# Fitting a helical minibinder to a basic site on a DUF4258 protein

The site on this archaeal DUF4258 domain-containing protein poses a mixed chemical problem. A helix presents lysine, arginine, histidine and glutamine, while the neighbouring strands expose hydrophobic side chains among charges of both signs. A binder must cover the nonpolar surface while compensating the polar groups that it takes out of water.

Target sequence: MKTVYSDHALKRMKQRGITELEIQHVLSHPSYVKKSFEGRKEAVGNIQNRTIKVVFFETENYIKVVTLI

Starting 80-residue minibinder: SNYTFSEMLKRFSDAWDEMVRIAANGGTVDQLRRVFDSLEADARAFMRARPGAAEVIQDELNASRENFEQRVAIVRAQNQ

Predicted structure:
């Protein structure tokens, strides 16, 4: 499944030194996923002893990463 | 004006870059504070208008506060 990143998500990744591979790992192997607002979801996982929340939504063929916290 | 959710996230991204630029270019704590305070006001107005997104926006605001604090520390170290 393809993953598309918003401009904000890309900037947040640069700020925190988080790679696309690490985000894809959290999306594929989250500790848990919860519903968020307006059809979005949050995938929560750990990267290098940090808890990372990935806010995303899914379409039939794409995941769009909206932001990460 | 009122932001969509995507426009609010761009507002956060633009403010982040501006705070980094101020600190990198010999700016002042007052300049940084004005940028952050304006962002916080916009974010809180957005949260009031769109309470369903408030948790995510609060998390974004917390991250921006951390950046603000880091930029302030840089500016203060430059002035020592």
């Amino acid at each position: 499944m393809k993953t598309v990143y918003s401009d904000h998500a890309l900037k947040r990744m640069k700020q925190r030194g988080i790679t696309e591979l690490e985000i894809q790992h959290v999306l594929s192997h989250p500790s848990y996923v919860k519903k968020s607002f307006e059809g979005r979801k949050e995938a929560v996982g750990n990267i290098q002893n940090r808890t990372i929340k990935v806010v995303f939504f899914e379409t039939e063929n794409y995941i769009k990463v909206v932001t990460l916290i | 004006s009122n932001y969509t959710f995507s426009e609010m996230l761009k507002r956060f991204s633009d403010a982040w870059d501006e705070m980094v630029r101020i600190a990198a270019n010999g700016g002042t704590v007052d300049q940084l504070r004005r940028v952050f305070d304006s962002l916080e006001a916009d974010a809180r107005a957005f949260m009031r208008a769109r309470p369903g997104a408030a948790e995510v926006i609060q998390d974004e605001l917390n991250a921006s506060r951390e950046n603000f604090e880091q930029r302030v520390a840089i500016v203060r170290a430059q002035n020592q």

All structures and binding outcomes here are computed predictions, untested by experiment.

The target helix contributes H8, K11, R12, Q15 and R16, and the strands include F37, E42, K53, V66, T67 and I69. In helix 1 of the starting binder, F5 and L9 rest on target V66, and D17 pairs with target K11. In helix 3, A53 and V56 cover target F37, while D59 and E60 pair with target K53 and R12, respectively. Every swap is made in the binder, and each variant is built on and compared with the incumbent, the best design so far.

## 1. E60->S and N67->D

With E60->S and N67->D in helix 3, the design is predicted to bind better and becomes the incumbent. The short serine keeps a hydrogen bond to target H8 but gives up the glutamate's links to target T67 and R12. Binder D67 finds no lasting partner, although W16 gains packing on target H8 and K11. The local contacts do not explain the gain, and this variant alone cannot assign it to either swap.

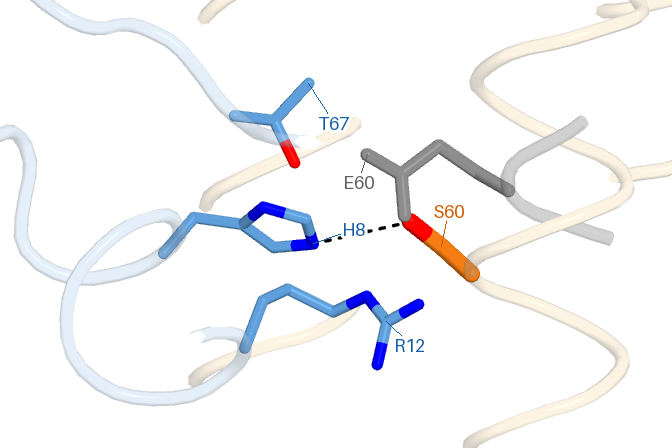
E60->S beside target H8, R12 and T67, with the old side chain gray, the new one orange and target residues blue. Here and below, any dashes link polar atoms that lie close in one sampled model; the text goes by what most predictions agree on, which may be fewer bonds.

## 2. E55->Q, V56->A and A63->V

The swaps E55->Q, V56->A and A63->V leave the design far less likely to bind, by the model. In the incumbent, E55 pairs with target K53, both E55 and V56 lie against target I69, and A63 only grazes the target helix. The variant cannot be placed reliably, so its contacts are unknown. Removing a charge and nonpolar bulk together may loosen helix 3 from the strands.

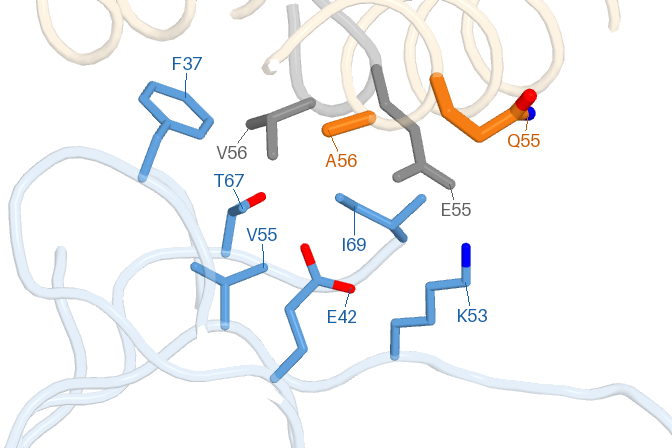
V56->A and E55->Q with target F37, E42, K53, V55, T67 and I69.

## 3. L9->S

On its own, L9->S is predicted to be strongly deleterious. The helix 1 leucine sits against target H8, and with serine the model finds no dependable arrangement of the complex. A small hydroxyl side chain probably cannot replace the nonpolar surface that leucine offers the histidine ring.

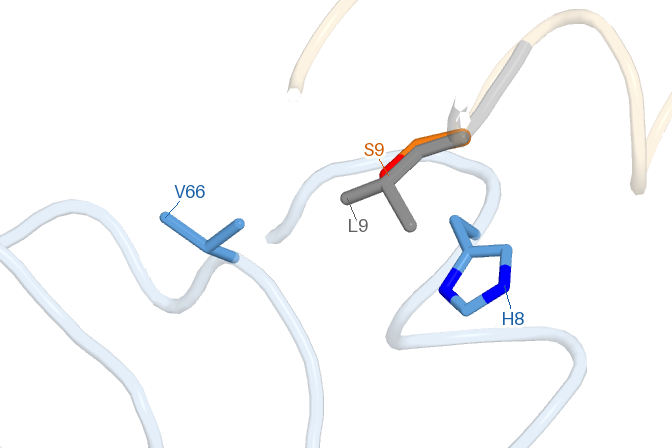
L9->S near target H8 and V66, with the variant laid onto the earlier design's pose.

## 4. S60->E

The modelled interface improves when S60->E restores the glutamate, and this variant becomes the incumbent. Serine bonds only to target H8, whereas the longer, charged side chain forms salt bridges with target R12 and R16, hydrogen-bonds to target T67 and touches target I69. The binder shifts, and its D14 pairs with target K11. A carboxylate seems well suited to this junction of helix and strand. Only N67->D now separates the design from the start, which points to that swap as the useful part of variant 1.

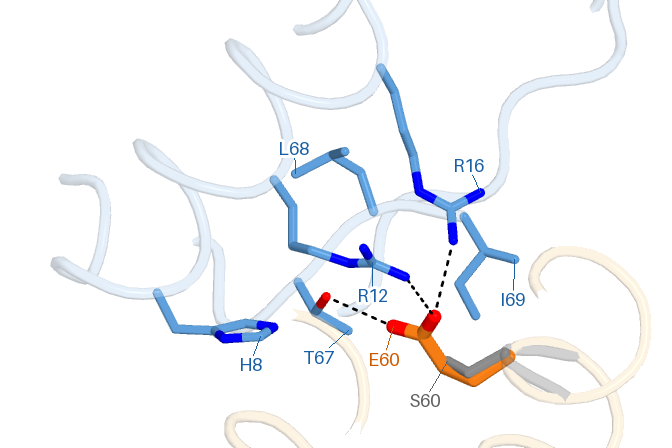
S60->E with target H8, R12, R16, T67 and I69, the old binder laid onto the new pose.

## 5. E60->H

After E60->H, the design is predicted to bind far worse. Histidine keeps the hydrogen bond to target T67 and nestles among target H8, R12 and I69, but the arginine salt bridges disappear. Packing by a mostly neutral ring is apparently a poor substitute for negative charge here.

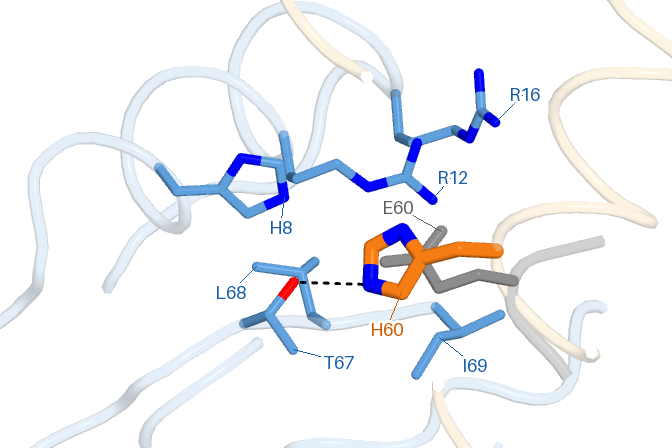
E60->H among target H8, R12, R16, T67 and I69.

## 6. S13->A, W16->M and R50->V

Combining S13->A, W16->M and R50->V makes the modelled interface deteriorate sharply. Alanine still touches target K11, but the backbone hydrogen bond to target Q15 is gone. Methionine lies against target K11 and R12 instead of covering Q15 as tryptophan does, and valine in the binder's loop cannot keep the salt bridge to target E38. Any of these losses could contribute.

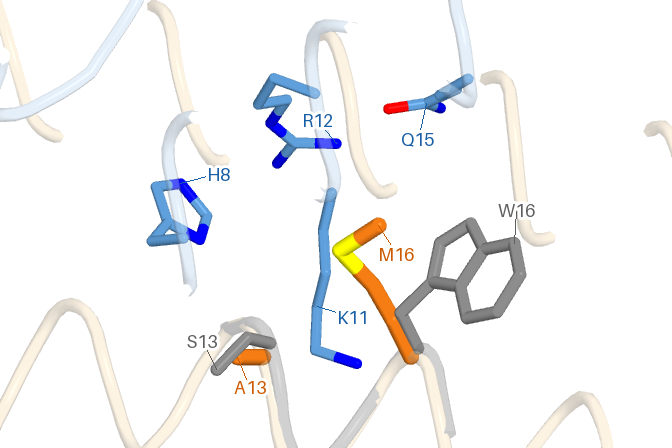
S13->A and W16->M with target H8, K11, R12 and Q15, the old binder laid onto the new pose.

## 7. L9->K, S13->D and R50->P

Together, L9->K, S13->D and R50->P are predicted to be highly deleterious. Lysine stays on target H8 and bonds to the backbone of target V66, while aspartate gains a hydrogen bond to target H8. Proline, however, forfeits the salt bridge to target E38. The cost of partly burying a lysine beside a basic helix, or of constraining the loop, may outweigh the new bonds.

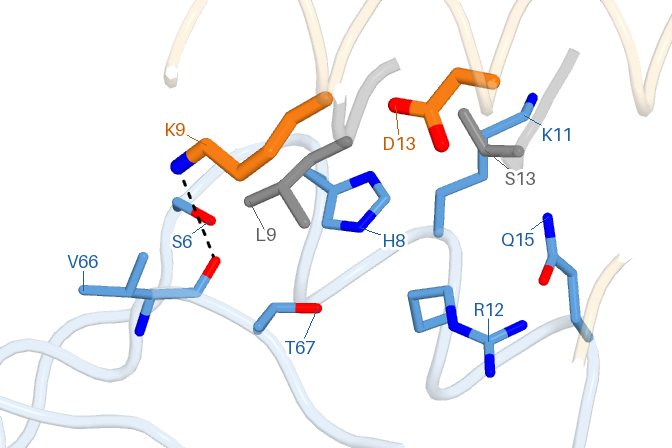
L9->K and S13->D near target H8, K11, R12, Q15, V66 and T67.

## 8. D59->W

The swap D59->W makes the design less likely to bind, by the model. Aspartate pairs with target K53, though it also sits near the like charge of target E42. Tryptophan spreads over target E42, K53, V55 and I69 but has no charge to offer. The wider coverage does not seem to repay the lost salt bridge and the accompanying rearrangement of helix 1 contacts.

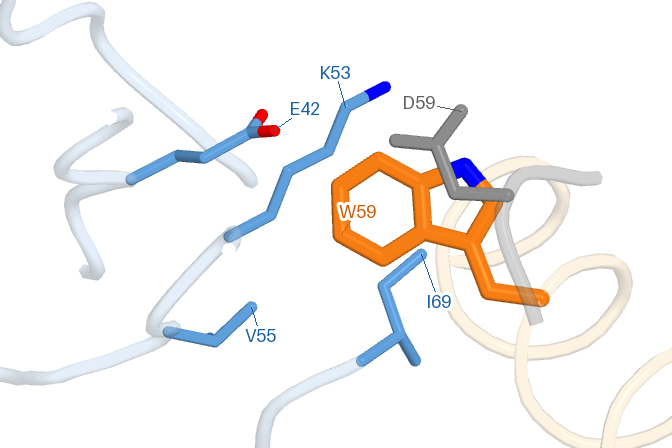
D59->W with target E42, K53, V55 and I69.

## 9. S64->N

A variant carrying S64->N is predicted to bind worse. This helix 3 serine only brushes target R12 and R16, and asparagine remains just as peripheral. Helix 1 contacts change, including loss of the pairing between binder D14 and target K11, but nothing at the swapped position clearly explains the result.

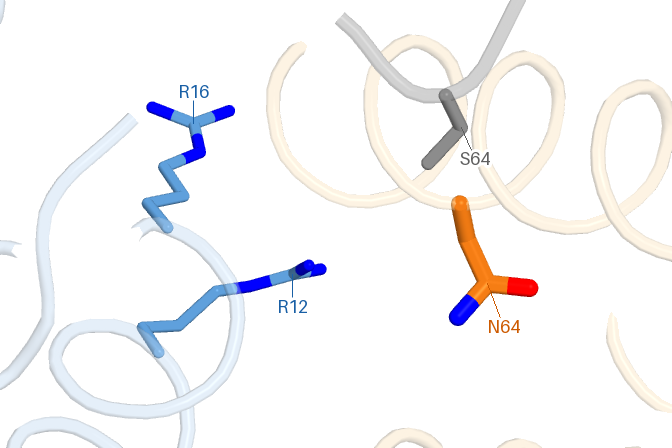
S64->N beside target R12 and R16.

## 10. L9->S and V56->I

The modelled interface deteriorates greatly with L9->S and V56->I. Serine touches target H8 but loses leucine's contact with target T67. Where valine covers target F37 and V55, isoleucine meets target E42 and I69, and binder E60 also loses its hydrogen bond to target T67. Given variant 3, the serine could account for the decline, so the effect of isoleucine remains unresolved.

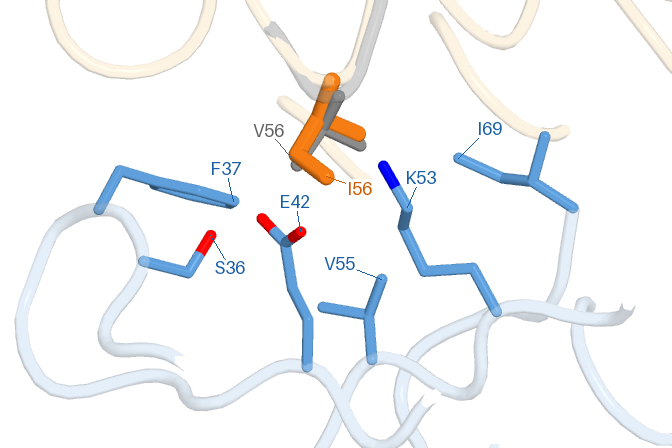
V56->I with target F37, E42, V55 and I69.

## 11. F5->I and S13->M

By the model, F5->I with S13->M yields a design much less likely to bind. Isoleucine keeps contact with target F37 but lacks an aromatic ring to set against it. Methionine extends across target D7, H8 and K11, while the hydrogen bonds from binder positions 13 and 17 to target Q15 vanish. Poorer ring packing and excess bulk against the target helix are both plausible causes.

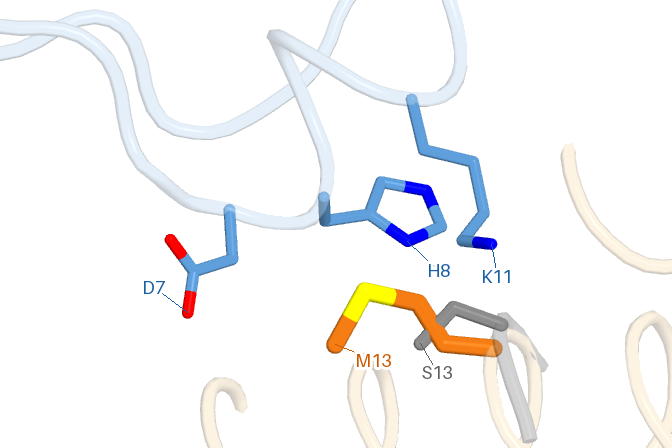
S13->M with target D7, H8 and K11, the old binder laid onto the new pose.

## 12. F12->Q, S13->A and W16->T

The helix 1 swaps F12->Q, S13->A and W16->T are predicted to be deleterious. Position 12 hardly meets the target in either form, alanine preserves serine's contacts, and threonine stays on target Q15 while bonding to target R12. These contacts explain little, although binder E60 loses its salt bridge to target R16. Removing two aromatic side chains might also disturb the binder's own packing.

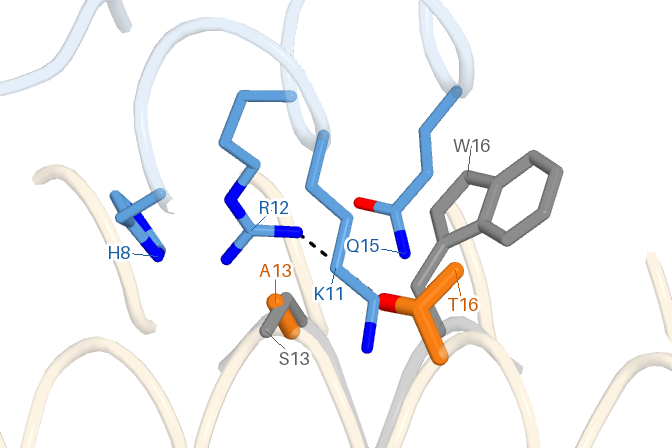
S13->A and W16->T beside target H8, K11, R12 and Q15.

## 13. S13->D, E55->H and R71->Q

The set S13->D, E55->H and R71->Q is predicted to be beneficial, and all three pass into the new incumbent. Aspartate keeps serine's packing on target K11 and hydrogen-bonds to target H8, in place of the backbone bond to target Q15. Histidine gives up a salt bridge with target K34 but bonds to target S36 and E42, replacing a likely repulsion between glutamates.

Position 71 has no stable target contact before or after, while binder D67 now pairs with target R12. No swap can be credited alone, and S13->D also occurs in variant 7, so it does not guarantee a gain.

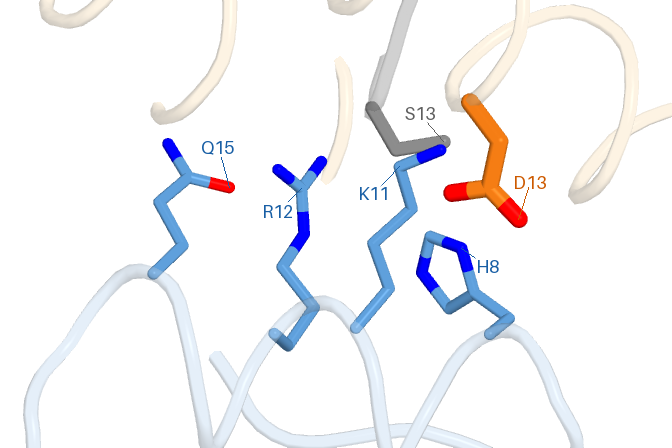
S13->D with target H8, K11, R12 and Q15.

## 14. A53->Y and A63->W

With A53->Y and A63->W, the design is predicted to bind worse than the new incumbent. Tyrosine retains alanine's contact with target F37 and adds a hydrogen bond to target E38. Tryptophan turns a marginal position into one touching target R12, R16, I52 and I69, but binder D67 loses its bond to target Q15. The added contacts do not explain the decline, though the large ring may crowd the polar network around the arginines.

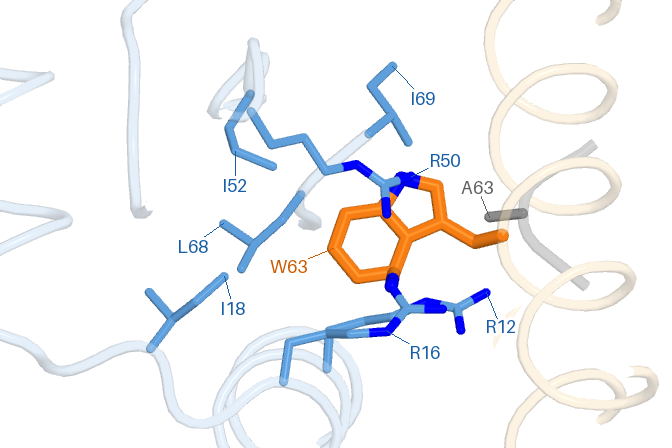
A63->W among target R12, R16, I52 and I69.

## 15. A53->V and D59->W

Under A53->V and D59->W, the modelled interface deteriorates. Valine meets target F37 just as alanine does, while tryptophan again trades the salt bridge with target K53 for packing. Binder H55 also loses its hold on target S36. The agreement with variant 8 suggests that position 59 is better served by a small acid than by a large ring.

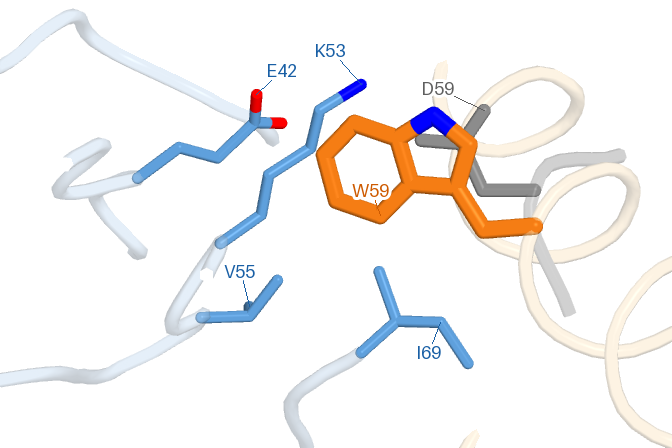
D59->W beside target E42, K53, V55 and I69.

## 16. L9->V, D13->N and A53->G

Introducing L9->V, D13->N and A53->G makes the design far less likely to bind, by the model. Valine touches target H8 and V66 but lacks the backbone hydrogen bond to H8. The hydrogen bond from position 13 moves from target H8 to K11, and glycine nearly loses contact with target F37. Valine and glycine also favor helices less than the residues they replace, so several costs may add up.

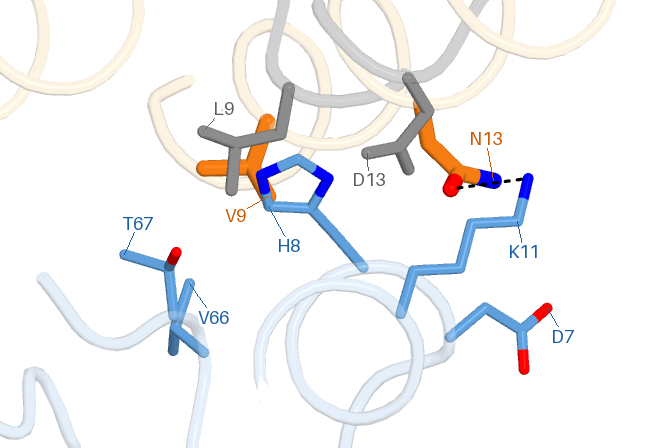
D13->N and L9->V with target D7, H8, K11, V66 and T67.

## 17. D67->N

Reverting with D67->N is predicted to be deleterious. The incumbent's aspartate forms salt bridges with target R12 and R16 and a hydrogen bond to target Q15, whereas asparagine holds no persistent contact. Because the side chains are nearly the same size, charge is the likely difference, consistent with variants 1 and 4 taken together.

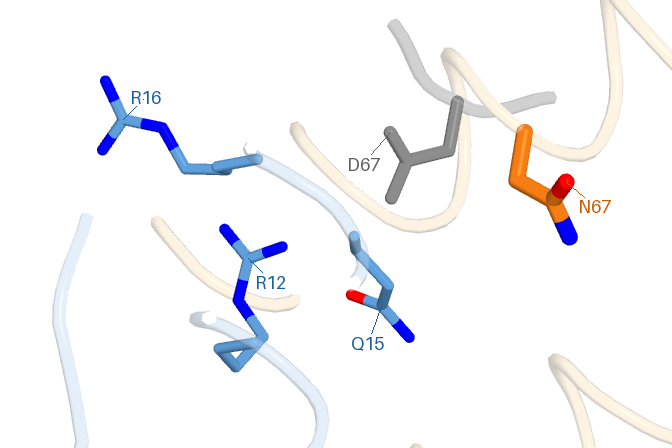
D67->N near target R12, Q15 and R16.

## 18. D13->N and A53->M

The variant with D13->N and A53->M is predicted to bind much worse. Asparagine reproduces aspartate's contacts with target H8 and K11, and methionine stays on target F37, so the contacts leave the drop unexplained. Lost attraction to target K11 or excess bulk at binder position 53 could be responsible.

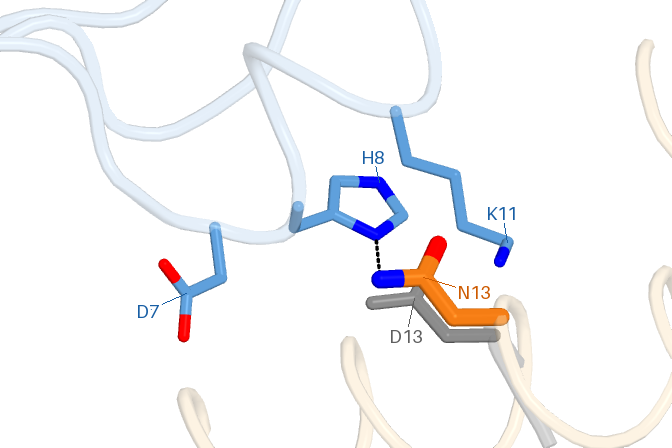
D13->N beside target D7, H8 and K11.

## What the target wants from a binder

Variant 13 is the best design overall, carrying S13->D, E55->H, N67->D and R71->Q relative to the start. It is predicted to bind far better than the starting design, and its interface is modelled with confidence.

Final sequence: SNYTFSEMLKRFDDAWDEMVRIAANGGTVDQLRRVFDSLEADARAFMRARPGAAHVIQDELNASREDFEQQVAIVRAQNQ

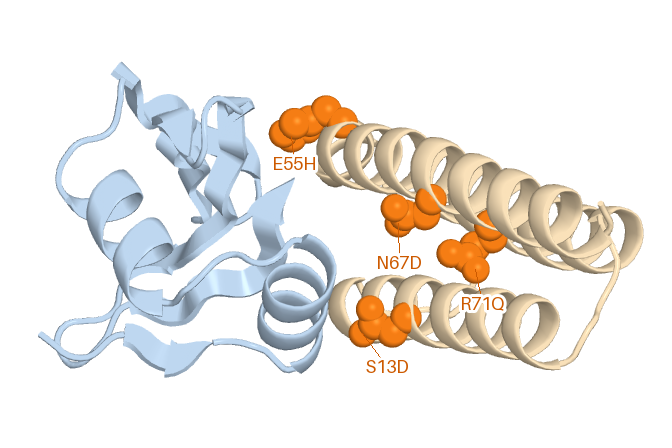
The final complex, with the target pale blue, the binder pale orange and side chains that differ from the start as orange spheres.

The predictions favor acids along binder helix 3 that meet the target's basic residues: D59 for target K53, E60 for target R12, and D67 for target R12 and R16. Single swaps support each of these, as they do binder L9 against target H8. The evidence is less direct for the remaining positions, which change only in combination. There the favored binder sets F5, A53 and V56 around target F37, W16 on target Q15, D13 beside target H8 and K11, and a hydrogen-bonding H55 at target S36 and E42. Binder D17 pairs with target K11 but is never varied.

The predictions disfavor serine in place of L9 and neutral replacements for the acids at 59, 60 and 67. Variants that add bulk at 13, 53, 59 or 63 also fare worse, even when they touch more of the target. The model prefers a binder that preserves its nonpolar packing and places carboxylates within reach of the target's lysines and arginines.